The target is a ribonuclease HI family protein from Seleniivibrio.

Target sequence: MPKIDIYTDGASRGNPGHAACGFAVYADGVEIYTGKKYLGQATNNFAEYTAVIEAAKNHIVRDVQELNFFLDSELVVKQMKGEYKVKHPNIIPLKQELDAVLAGKKVTFTHVPRAMNKTADRLANEAIDEALG

Starting binder sequence: MSEEEEREARRLLLRLALLYVRIKRELRRRRGSSGASRRRLRRQARELRAFLREFERNEAVFFNPEFRREVREVLDRIEREFQ

Predicted starting complex, target first:
């Protein structure tokens, strides 16, 4: 089974503002799939959580048991790893959904600089631009 | 549609994505520089055609537009490698 790496990003034009998520899936370093979704009005952290959830639900990786996620938000990475407690009422349900979607899998979360997350960032911003016409 | 059919459709989708990875790697190994490389690419093309016939018969694909879109995206990536 190849190594599956998933880069995700959430974007919001304001906090809250017009928000979207984007993700890119790599198998042994080759980009095999991308996704994006406009979210309407949401905060940046809401979009960041939704990006991981949408990526994990994607059929291409649904049955893959080992997933490696990469995000450019250090706070969100620490929350997903369980190092920081999630307290915001809008994020608690997303953390619960994320835990349910990833249940039983071997999952890593790694913080990367924004420059290493350009594809996911572009996709999220494209989703906003397309929604705003 | 049964859970078994959906699981089979997901298995086929992942196999297509992994075939794409193998094709892309073969093309990056200086395609056409050897007979062995051309033979490997012809084998991969036959494998792709066989996969497409199997996938078209899968009912999950016919009844679930999300699976069809996902297959199309991976196929588009494969097709771009031969442009």
């Amino acid at each position: 089974m190849p190594k599956i790496d998933i880069y995700t990003d959430g974007a919001s034009r304001g906090n809250p503002g017009h928000a979207a998520c984007g993700f890119a899936v790599y198998a042994d370093g080759v980009e095999i799939y991308t996704g994006k979704k406009y979210l309407g009005q949401a905060t940046n952290n809401f979009a960041e959580y939704t990006a991981v959830i949408e990526a994990a639900k994607n059929h291409i990786v649904r049955d893959v048991q080992e997933l490696n996620f990469f995000l450019d938000s250090e706070l969100v990475v620490k929350q997903m790893k369980g190092e920081y407690k999630v307290k915001h009422p809008n994020i608690i349900p997303l953390k619960q959904e994320l835990d349910a979607v990833l249940a039983g899998k071997k999952v890593t979360f790694t913080h990367v600089p924004r420059a290493m997350n350009k594809t996911a960032d572009r996709l999220a911003n494209e989703a906003i631009d397309e929604a705003l016409g | 549609m049964s859970e078994e059919e959906e699981r089979e459709a997901r298995r086929l989708l992942l196999r297509l994505a992994l075939l794409y990875v193998r094709i892309k790697r073969e093309l990056r190994r200086r395609r056409g520089s050897s007979g062995a490389s051309r033979r490997r690419l012809r084998r991969q093309a036959r494998e792709l055609r066989a996969f497409l016939r199997e996938f078209e018969r899968n009912e999950a694909v016919f009844f679930n537009p999300e699976f069809r879109r996902e297959v199309r995206e991976v196929l588009d990536r494969i097709e771009r490698e031969f442009q």

All structures and binding effects described here are predicted by computation, and none has been measured in the laboratory.

## Design 1

Two substitutions are made in binder helix 4: glutamate 70 to serine and arginine 77 to glutamine. Glu70 contacts target Tyr33 and hydrogen-bonds to target Asn58 and His59, while Arg77 forms a salt bridge with target Glu31 and hydrogen-bonds to the neighbouring strand backbone. For this variant, the predicted strength of binding shrinks greatly. No reliable pose emerges, although lost reach and lost charge are plausible causes.

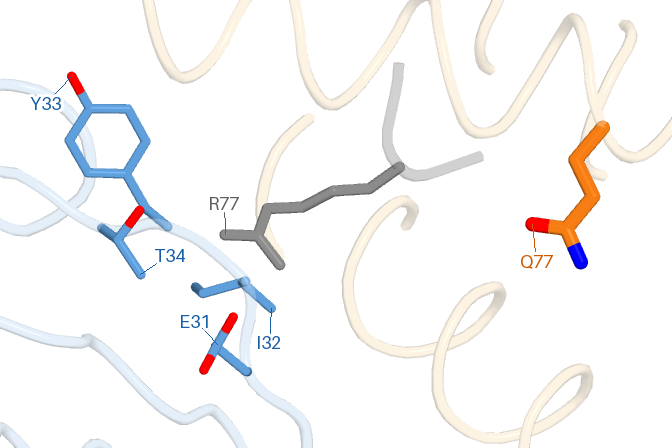
Arginine 77 to glutamine, overlaid on the parent pose near target Glu31 to Thr34, with the old side chain gray, the new one orange and target residues blue. Dashes in these pictures mark polar contacts in a single prediction; the description keeps to bonds found in a majority of the models.

## Design 2

In binder helix 1, the substitutions are arginine 10 to tyrosine and leucine 13 to methionine. Arg10 lies against target His59 and Arg62 and pairs with target Asp63; Leu13 touches target His59 and Ile60. Swapped into the parent sequence, these changes severely impair modelled binding. The placement is uncertain, but tyrosine cannot form the salt bridge, which may contribute.

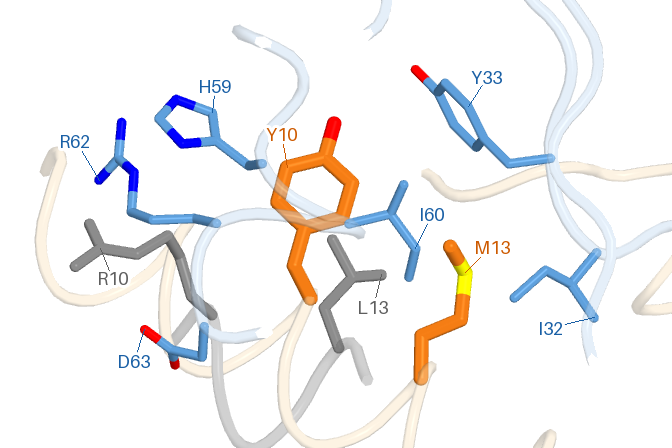
Arginine 10 to tyrosine and leucine 13 to methionine, with target His59, Ile60, Arg62 and Asp63.

## Design 3

This design changes glutamate 66 to threonine and glutamate 70 to threonine. Both helix 4 glutamates touch target His59, and Glu70 also contacts target Tyr33 and Asn58. The variant looks like a worse binder than the parent sequence in the prediction. Thr66 still meets His59, while Thr70 rests on Tyr33 and target Ile60 without the former hydrogen bonds. Binder Leu13 and Ala17 lose Ile60, so the new packing may not repay what is given up.

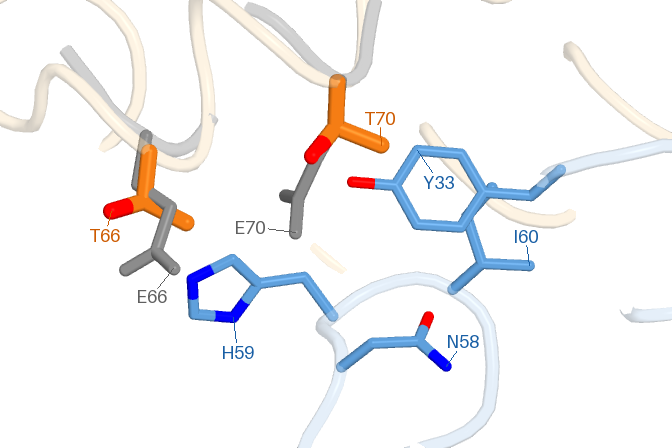
Glutamate 66 to threonine and glutamate 70 to threonine, with target Tyr33, Asn58, His59 and Ile60.

## Design 4

Here arginine 25 to leucine accompanies glutamate 66 to aspartate. Arg25, in helix 1, holds target Asp28 through a salt bridge and a backbone hydrogen bond, and Glu66 rests on target His59. Once these substitutions are introduced, the predicted interaction weakens sharply. The complex cannot be modelled with confidence; removing Asp28's charged partner and shortening residue 66 could each be responsible.

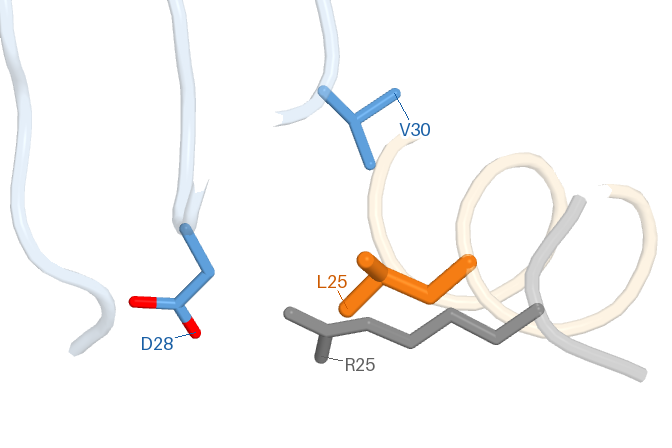
Arginine 25 to leucine, overlaid on the parent pose near target Asp28 and Val30.

## Design 5

The substitutions are glutamate 6 to leucine and glutamate 70 to isoleucine. Glu6, in helix 1, has no consistent target contact, whereas Glu70 touches target Tyr33 and hydrogen-bonds to target Asn58 and His59. The result is a predicted gain in affinity, and this design becomes the parent sequence.

Ile70 packs against Tyr33, His59 and target Ile60, while Leu6 only grazes His59. Binder Glu66 gains a hydrogen bond to His59, although Leu13 and Ala17 lose Ile60. A branched hydrocarbon plausibly suits this partly nonpolar site better than a carboxylate, which is costly to bury, but the contribution of Leu6 is not separated.

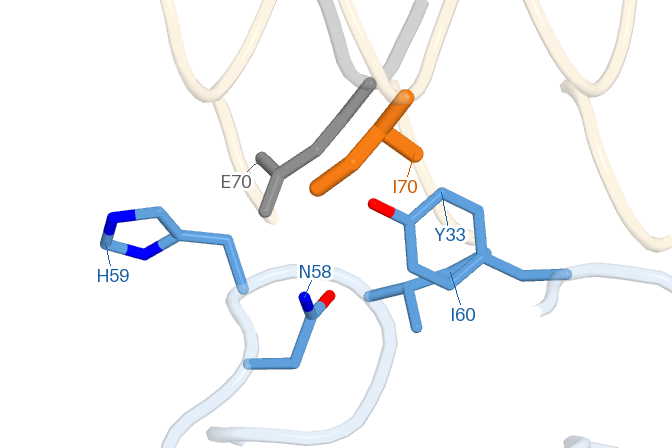
Glutamate 70 to isoleucine, with target Tyr33, Asn58, His59 and Ile60.

## Design 6

Arginine 7 to histidine is combined with glutamate 73 to glutamine. Arg7, in helix 1, only brushes target Asp63, and Glu73, in helix 4, lies against target Tyr33. For this variant, the computed strength of binding grows, and both substitutions pass into the parent sequence.

His7 hydrogen-bonds to Asp63. Gln73 keeps Tyr33 and adds a hydrogen bond to the backbone of target Thr34, a role that suits an amide able both to donate and to accept. Either new bond could underlie the gain.

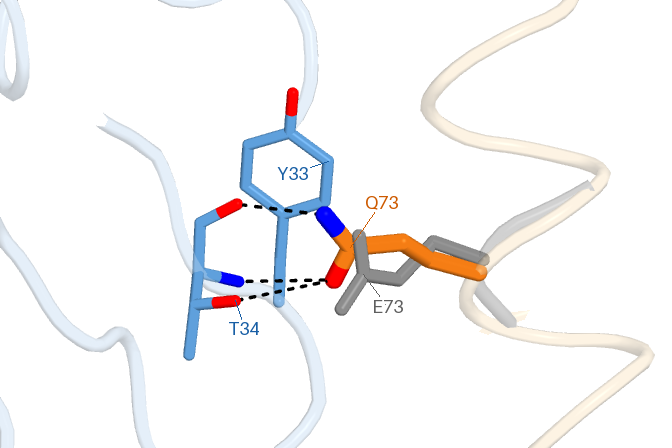
Glutamate 73 to glutamine, with target Tyr33 and Thr34.

## Design 7

This design carries leucine 14 to arginine and arginine 77 to threonine. Leu14, in helix 1, touches target Met1; Arg77 pairs with target Glu31 and lies on target Ile32. Placed in the parent sequence, the changes are expected to impair binding heavily. No dependable pose is found. As in design 1, Glu31 loses its positive partner, though a new charge beside Met1 may also be unfavorable.

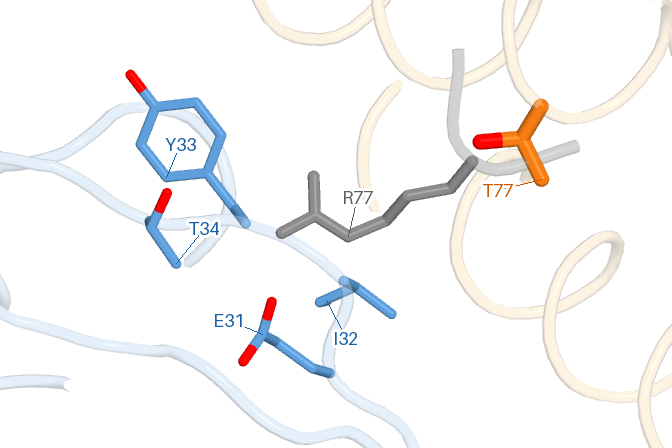
Arginine 77 to threonine, overlaid on the parent pose near target Glu31 to Thr34.

## Design 8

The substitutions are arginine 10 to tyrosine and glutamine 73 to serine. Arg10 now hydrogen-bonds to target His59 besides pairing with target Asp63, and Gln73 engages target Tyr33 and Thr34. In the model, the variant looks like a far worse binder than the parent sequence. Its position on the target is unresolved. Tyr10 again removes a salt bridge, and serine may be too short to reach Thr34.

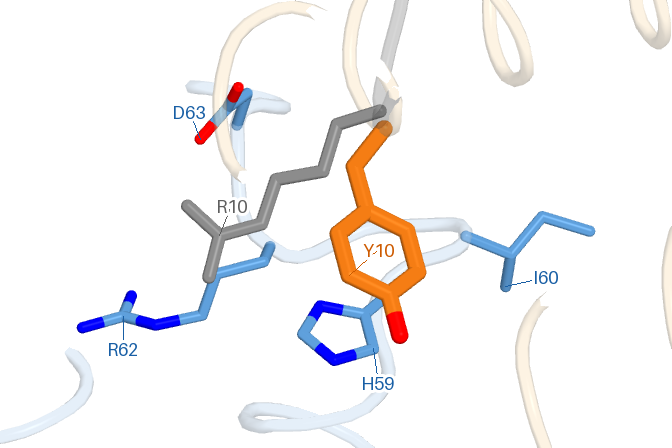
Arginine 10 to tyrosine, overlaid on the parent pose near target His59, Ile60, Arg62 and Asp63.

## Design 9

Helix 1 receives alanine 17 to serine and valine 21 to threonine. Ala17 and Val21 sit against the target strand residues Ile32 and Val30, respectively. With these substitutions introduced, the modelled interaction weakens greatly. No convincing pose results. Sizes change little, so the likely cost is placing hydroxyl groups against nonpolar side chains.

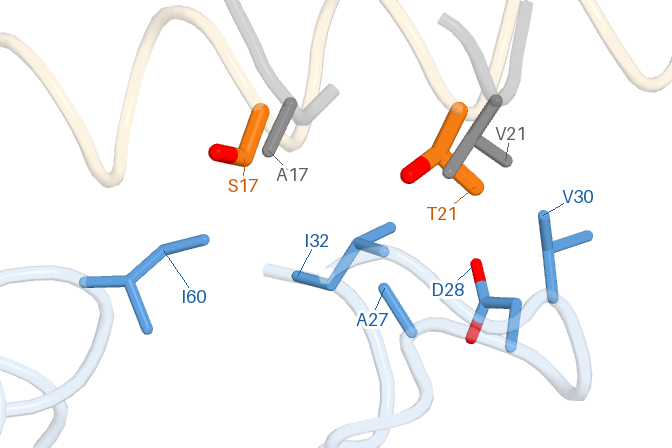
Alanine 17 to serine and valine 21 to threonine, overlaid on the parent pose near target Ala27, Val30, Ile32 and Ile60.

## Design 10

Valine 21 to phenylalanine is paired with isoleucine 70 to leucine. Val21 contacts target Val30, and Ile70 contacts target Tyr33, His59 and Ile60. The outcome is a large predicted loss of affinity. The pose is unreliable, but both positions remain hydrophobic, which suggests a problem of shape: a bulky ring at 21, different branching at 70, or both.

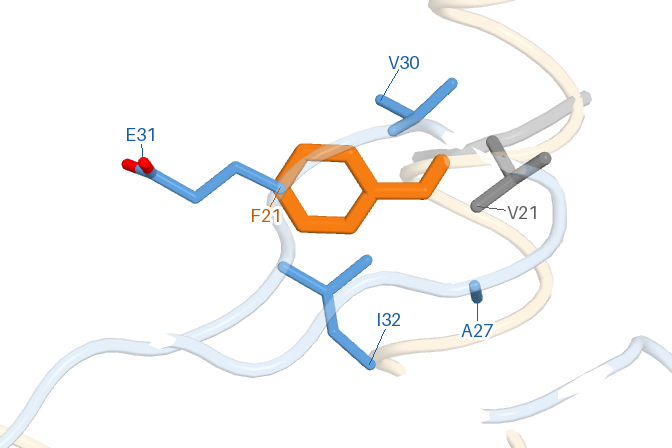
Valine 21 to phenylalanine, with target Ala27, Val30, Glu31 and Ile32.

## Design 11

The substitutions are glutamate 66 to arginine and isoleucine 70 to valine. Glu66 hydrogen-bonds to target His59, which Ile70 also touches, along with target Tyr33 and Ile60. For this variant, the expected strength of binding falls steeply. The binder shifts, and neither new residue keeps a consistent contact. Binder Phe55 and Glu56 now meet Tyr33, while His7 and Arg10 lose contacts with target Asp63. Charge reversal and a smaller side chain may together undo the grip around His59.

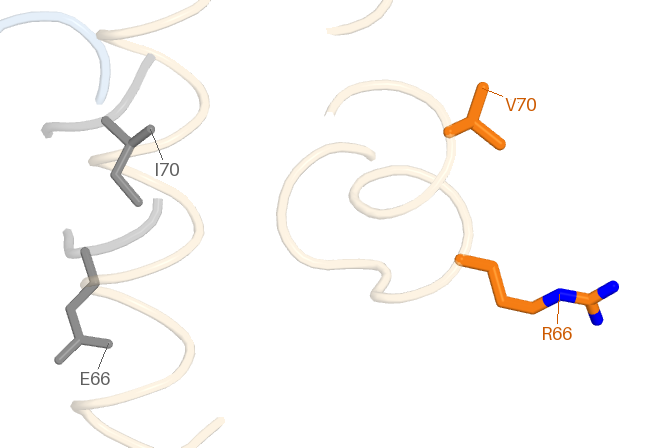
Glutamate 66 to arginine and isoleucine 70 to valine, with the parent binder overlaid on the variant's pose and no target residue near enough to draw.

## Design 12

This design changes arginine 10 to histidine and arginine 77 to glutamate. The two arginines form salt bridges with target Asp63 and Glu31, respectively. Swapped into the parent sequence, the pair severely impairs predicted binding. No trustworthy pose is obtained. Histidine is shorter and mostly neutral, and Glu77 would be expected to repel Glu31.

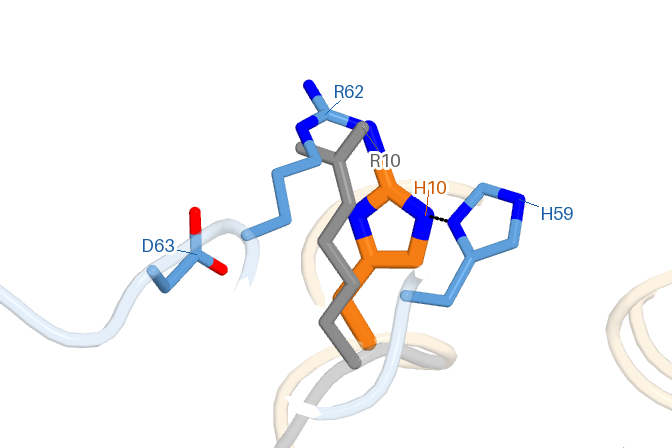
Arginine 10 to histidine, with target His59, Arg62 and Asp63.

## Design 13

In helix 4, phenylalanine 67 to leucine accompanies glutamine 73 to glutamate. Phe67 lies against target His59, and Gln73 touches target Tyr33 and hydrogen-bonds to the target Thr34 backbone. By computation, the variant looks like a much worse binder than the parent sequence. Its placement is doubtful. Glu73 was present in earlier parents that had defined poses, so loss of the aromatic ring may contribute, but neither change is isolated.

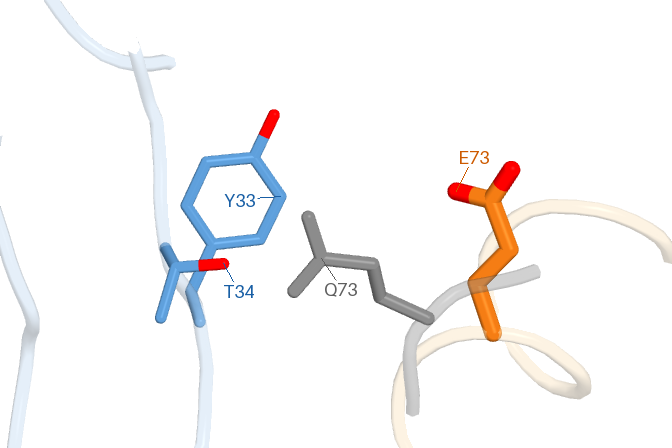
Glutamine 73 to glutamate, with target Tyr33 and Thr34.

## Design 14

The substitutions are glutamate 66 to lysine and arginine 77 to asparagine. Glu66 bonds to target His59, and Arg77 engages target Glu31 and Ile32. Once both are introduced, the predicted interaction weakens drastically. The binder moves, leaving neither new residue in steady contact, and binder Phe67 loses His59. Helix 4 has probably lost two polar anchors, and new contacts from binder Leu13 and Leu14 to target Ile60 and Val64 do not compensate.

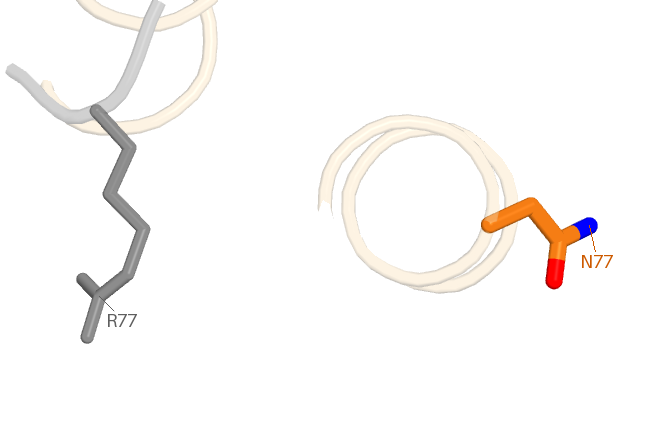
Arginine 77 to asparagine, with the parent binder overlaid on the variant's pose and no target residue near enough to draw.

## Design 15

Glutamate 66 to aspartate is combined with phenylalanine 67 to leucine. Both original residues contact target His59, and Glu66 also hydrogen-bonds to it. The variant shows a large loss of computed affinity. Leu67 still touches His59, but Asp66 scarcely reaches it and makes no hydrogen bond. Negative charge alone therefore seems insufficient, although the missing ring at 67 may share the responsibility.

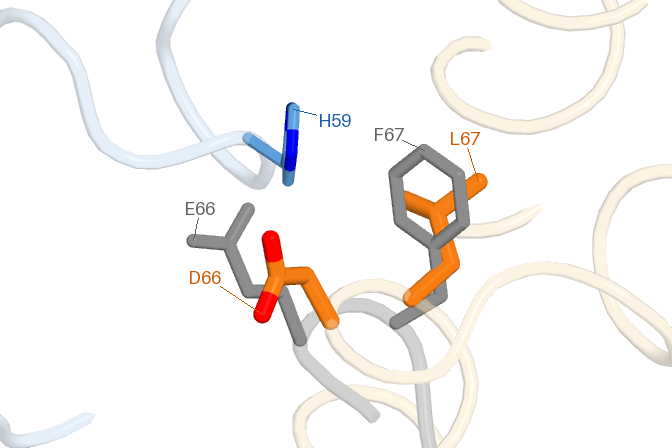
Glutamate 66 to aspartate and phenylalanine 67 to leucine, with target His59.

## Design 16

Helix 1 receives alanine 17 to arginine and arginine 28 to glutamine. Ala17 rests on target Ile32, whereas binder Arg28 has no regular target contact. For this variant, the modelled strength of binding shrinks greatly. No pose is well supported. Together with design 9, this suggests that position 17 accommodates polar groups poorly, and arginine adds considerable bulk.

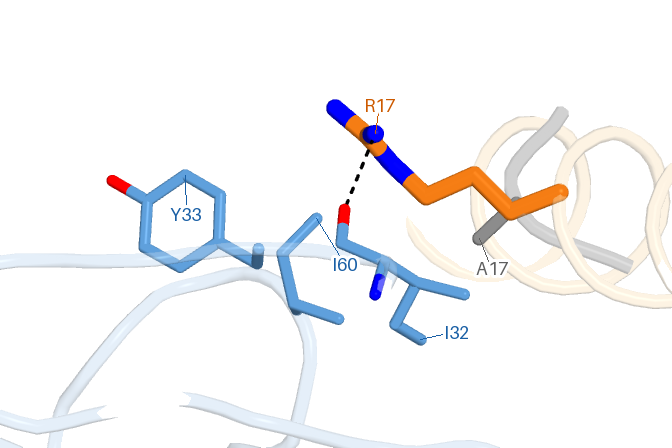
Alanine 17 to arginine, with target Ile32, Tyr33 and Ile60.

## Design 17

The substitutions are leucine 14 to valine and isoleucine 70 to leucine. Leu14 touches target Met1, and Ile70 sits among target Tyr33, His59 and Ile60. Introduced into the parent sequence, they are predicted to impair binding severely. The pose is again uncertain. Leu70 is shared with design 10, hinting that isoleucine's branching matters, though valine is also shorter than leucine and less favorable in a helix.

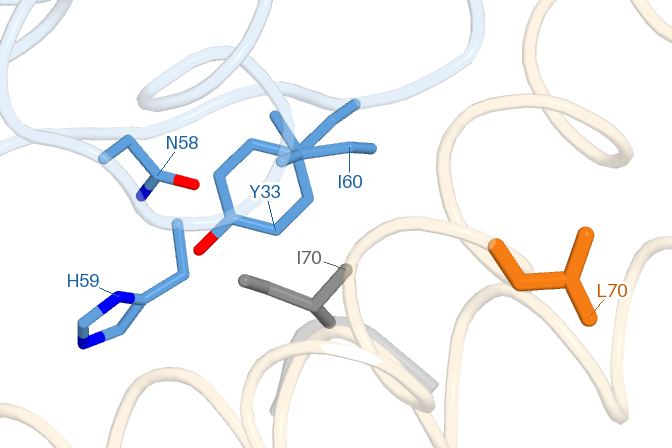
Isoleucine 70 to leucine, overlaid on the parent pose near target Tyr33, Asn58, His59 and Ile60.

## Design 18

This design carries histidine 7 to arginine and isoleucine 70 to alanine. His7 hydrogen-bonds to target Asp63, and Ile70 packs against target Tyr33, His59 and Ile60. The variant looks like a far worse binder than the parent sequence in the prediction. Arg7 only skims Asp63, and Ala70 retains Tyr33 alone. Binder Arg10 loses its hydrogen bond to His59 and Glu66 its packing there, suggesting that alanine leaves this site underfilled, although the lost His7 bond may also count.

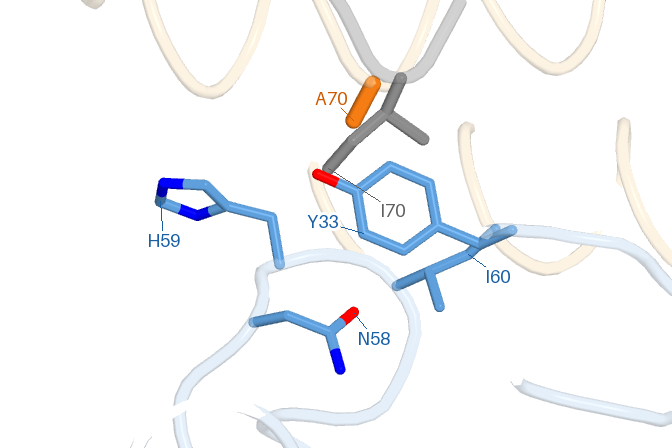
Isoleucine 70 to alanine, with target Tyr33, Asn58, His59 and Ile60.

## Design 19

In helix 4, valine 74 to leucine accompanies arginine 77 to lysine. Val74 lightly touches target Ile32; Arg77 lies on Ile32 and holds target Glu31 by a salt bridge and a backbone hydrogen bond. Once these substitutions are introduced, the predicted interaction strengthens, and both are retained.

Lys77 keeps the salt bridge and the Ile32 contact without the backbone bond, while Leu74 remains marginal. Elsewhere, binder Glu66 gains a hydrogen bond to target Asn58 and Arg25 gains contact with target Val30. Binder Arg10 loses its hydrogen bond to target His59, Leu13 loses His59, and Leu14 loses target Met1. The local contacts do not explain the gain, which may reflect a small resettling of the interface.

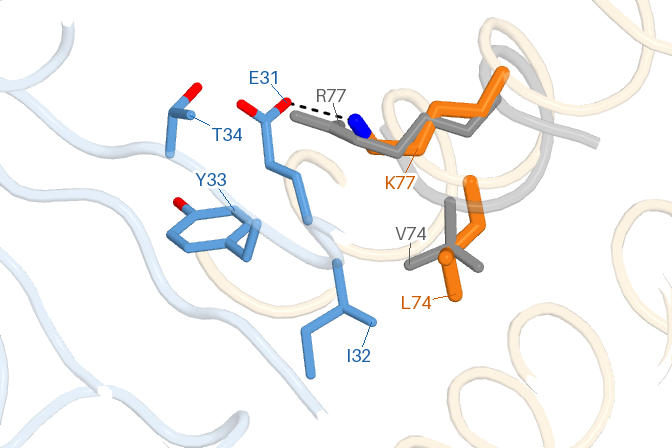
Valine 74 to leucine and arginine 77 to lysine, with target Glu31 to Thr34.

## Final design and interface preferences

Design 19 is the best overall, with a confidently modelled interface and far stronger predicted binding than the starting binder. It carries Leu6, His7, Ile70, Gln73, Leu74 and Lys77.

Final binder sequence: MSEEELHEARRLLLRLALLYVRIKRELRRRRGSSGASRRRLRRQARELRAFLREFERNEAVFFNPEFRRIVRQLLDKIEREFQ

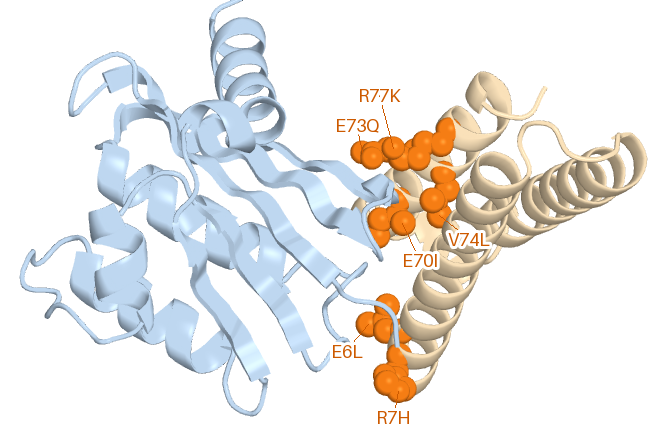
The whole final complex, with the target pale blue, the binder pale orange and side chains that differ from the start as orange spheres.

Because substitutions come in pairs, preferences at single positions remain inferences. The predictions favor a nonpolar center: binder Ile70 against target Tyr33, His59 and Ile60, Phe67 against His59, and compact Ala17 and Val21 against target Ile32 and Val30.

Around this center, they favor long, positive side chains facing the target's acids: Arg10 for Asp63, Arg25 for Asp28, and lysine or arginine at 77 for Glu31. Hydrogen bonds from binder His7 to target Asp63, Glu66 to target Asn58 and His59, and Gln73 to target Thr34 complete the surface.

The predictions disfavor removing those positive charges, shortening Glu66 or reversing its charge, and placing polar or bulky groups at 17 and 21. Even conservative replacements warrant caution, since designs with leucine or valine in place of Ile70, or leucine in place of Phe67, all lose much of their predicted affinity.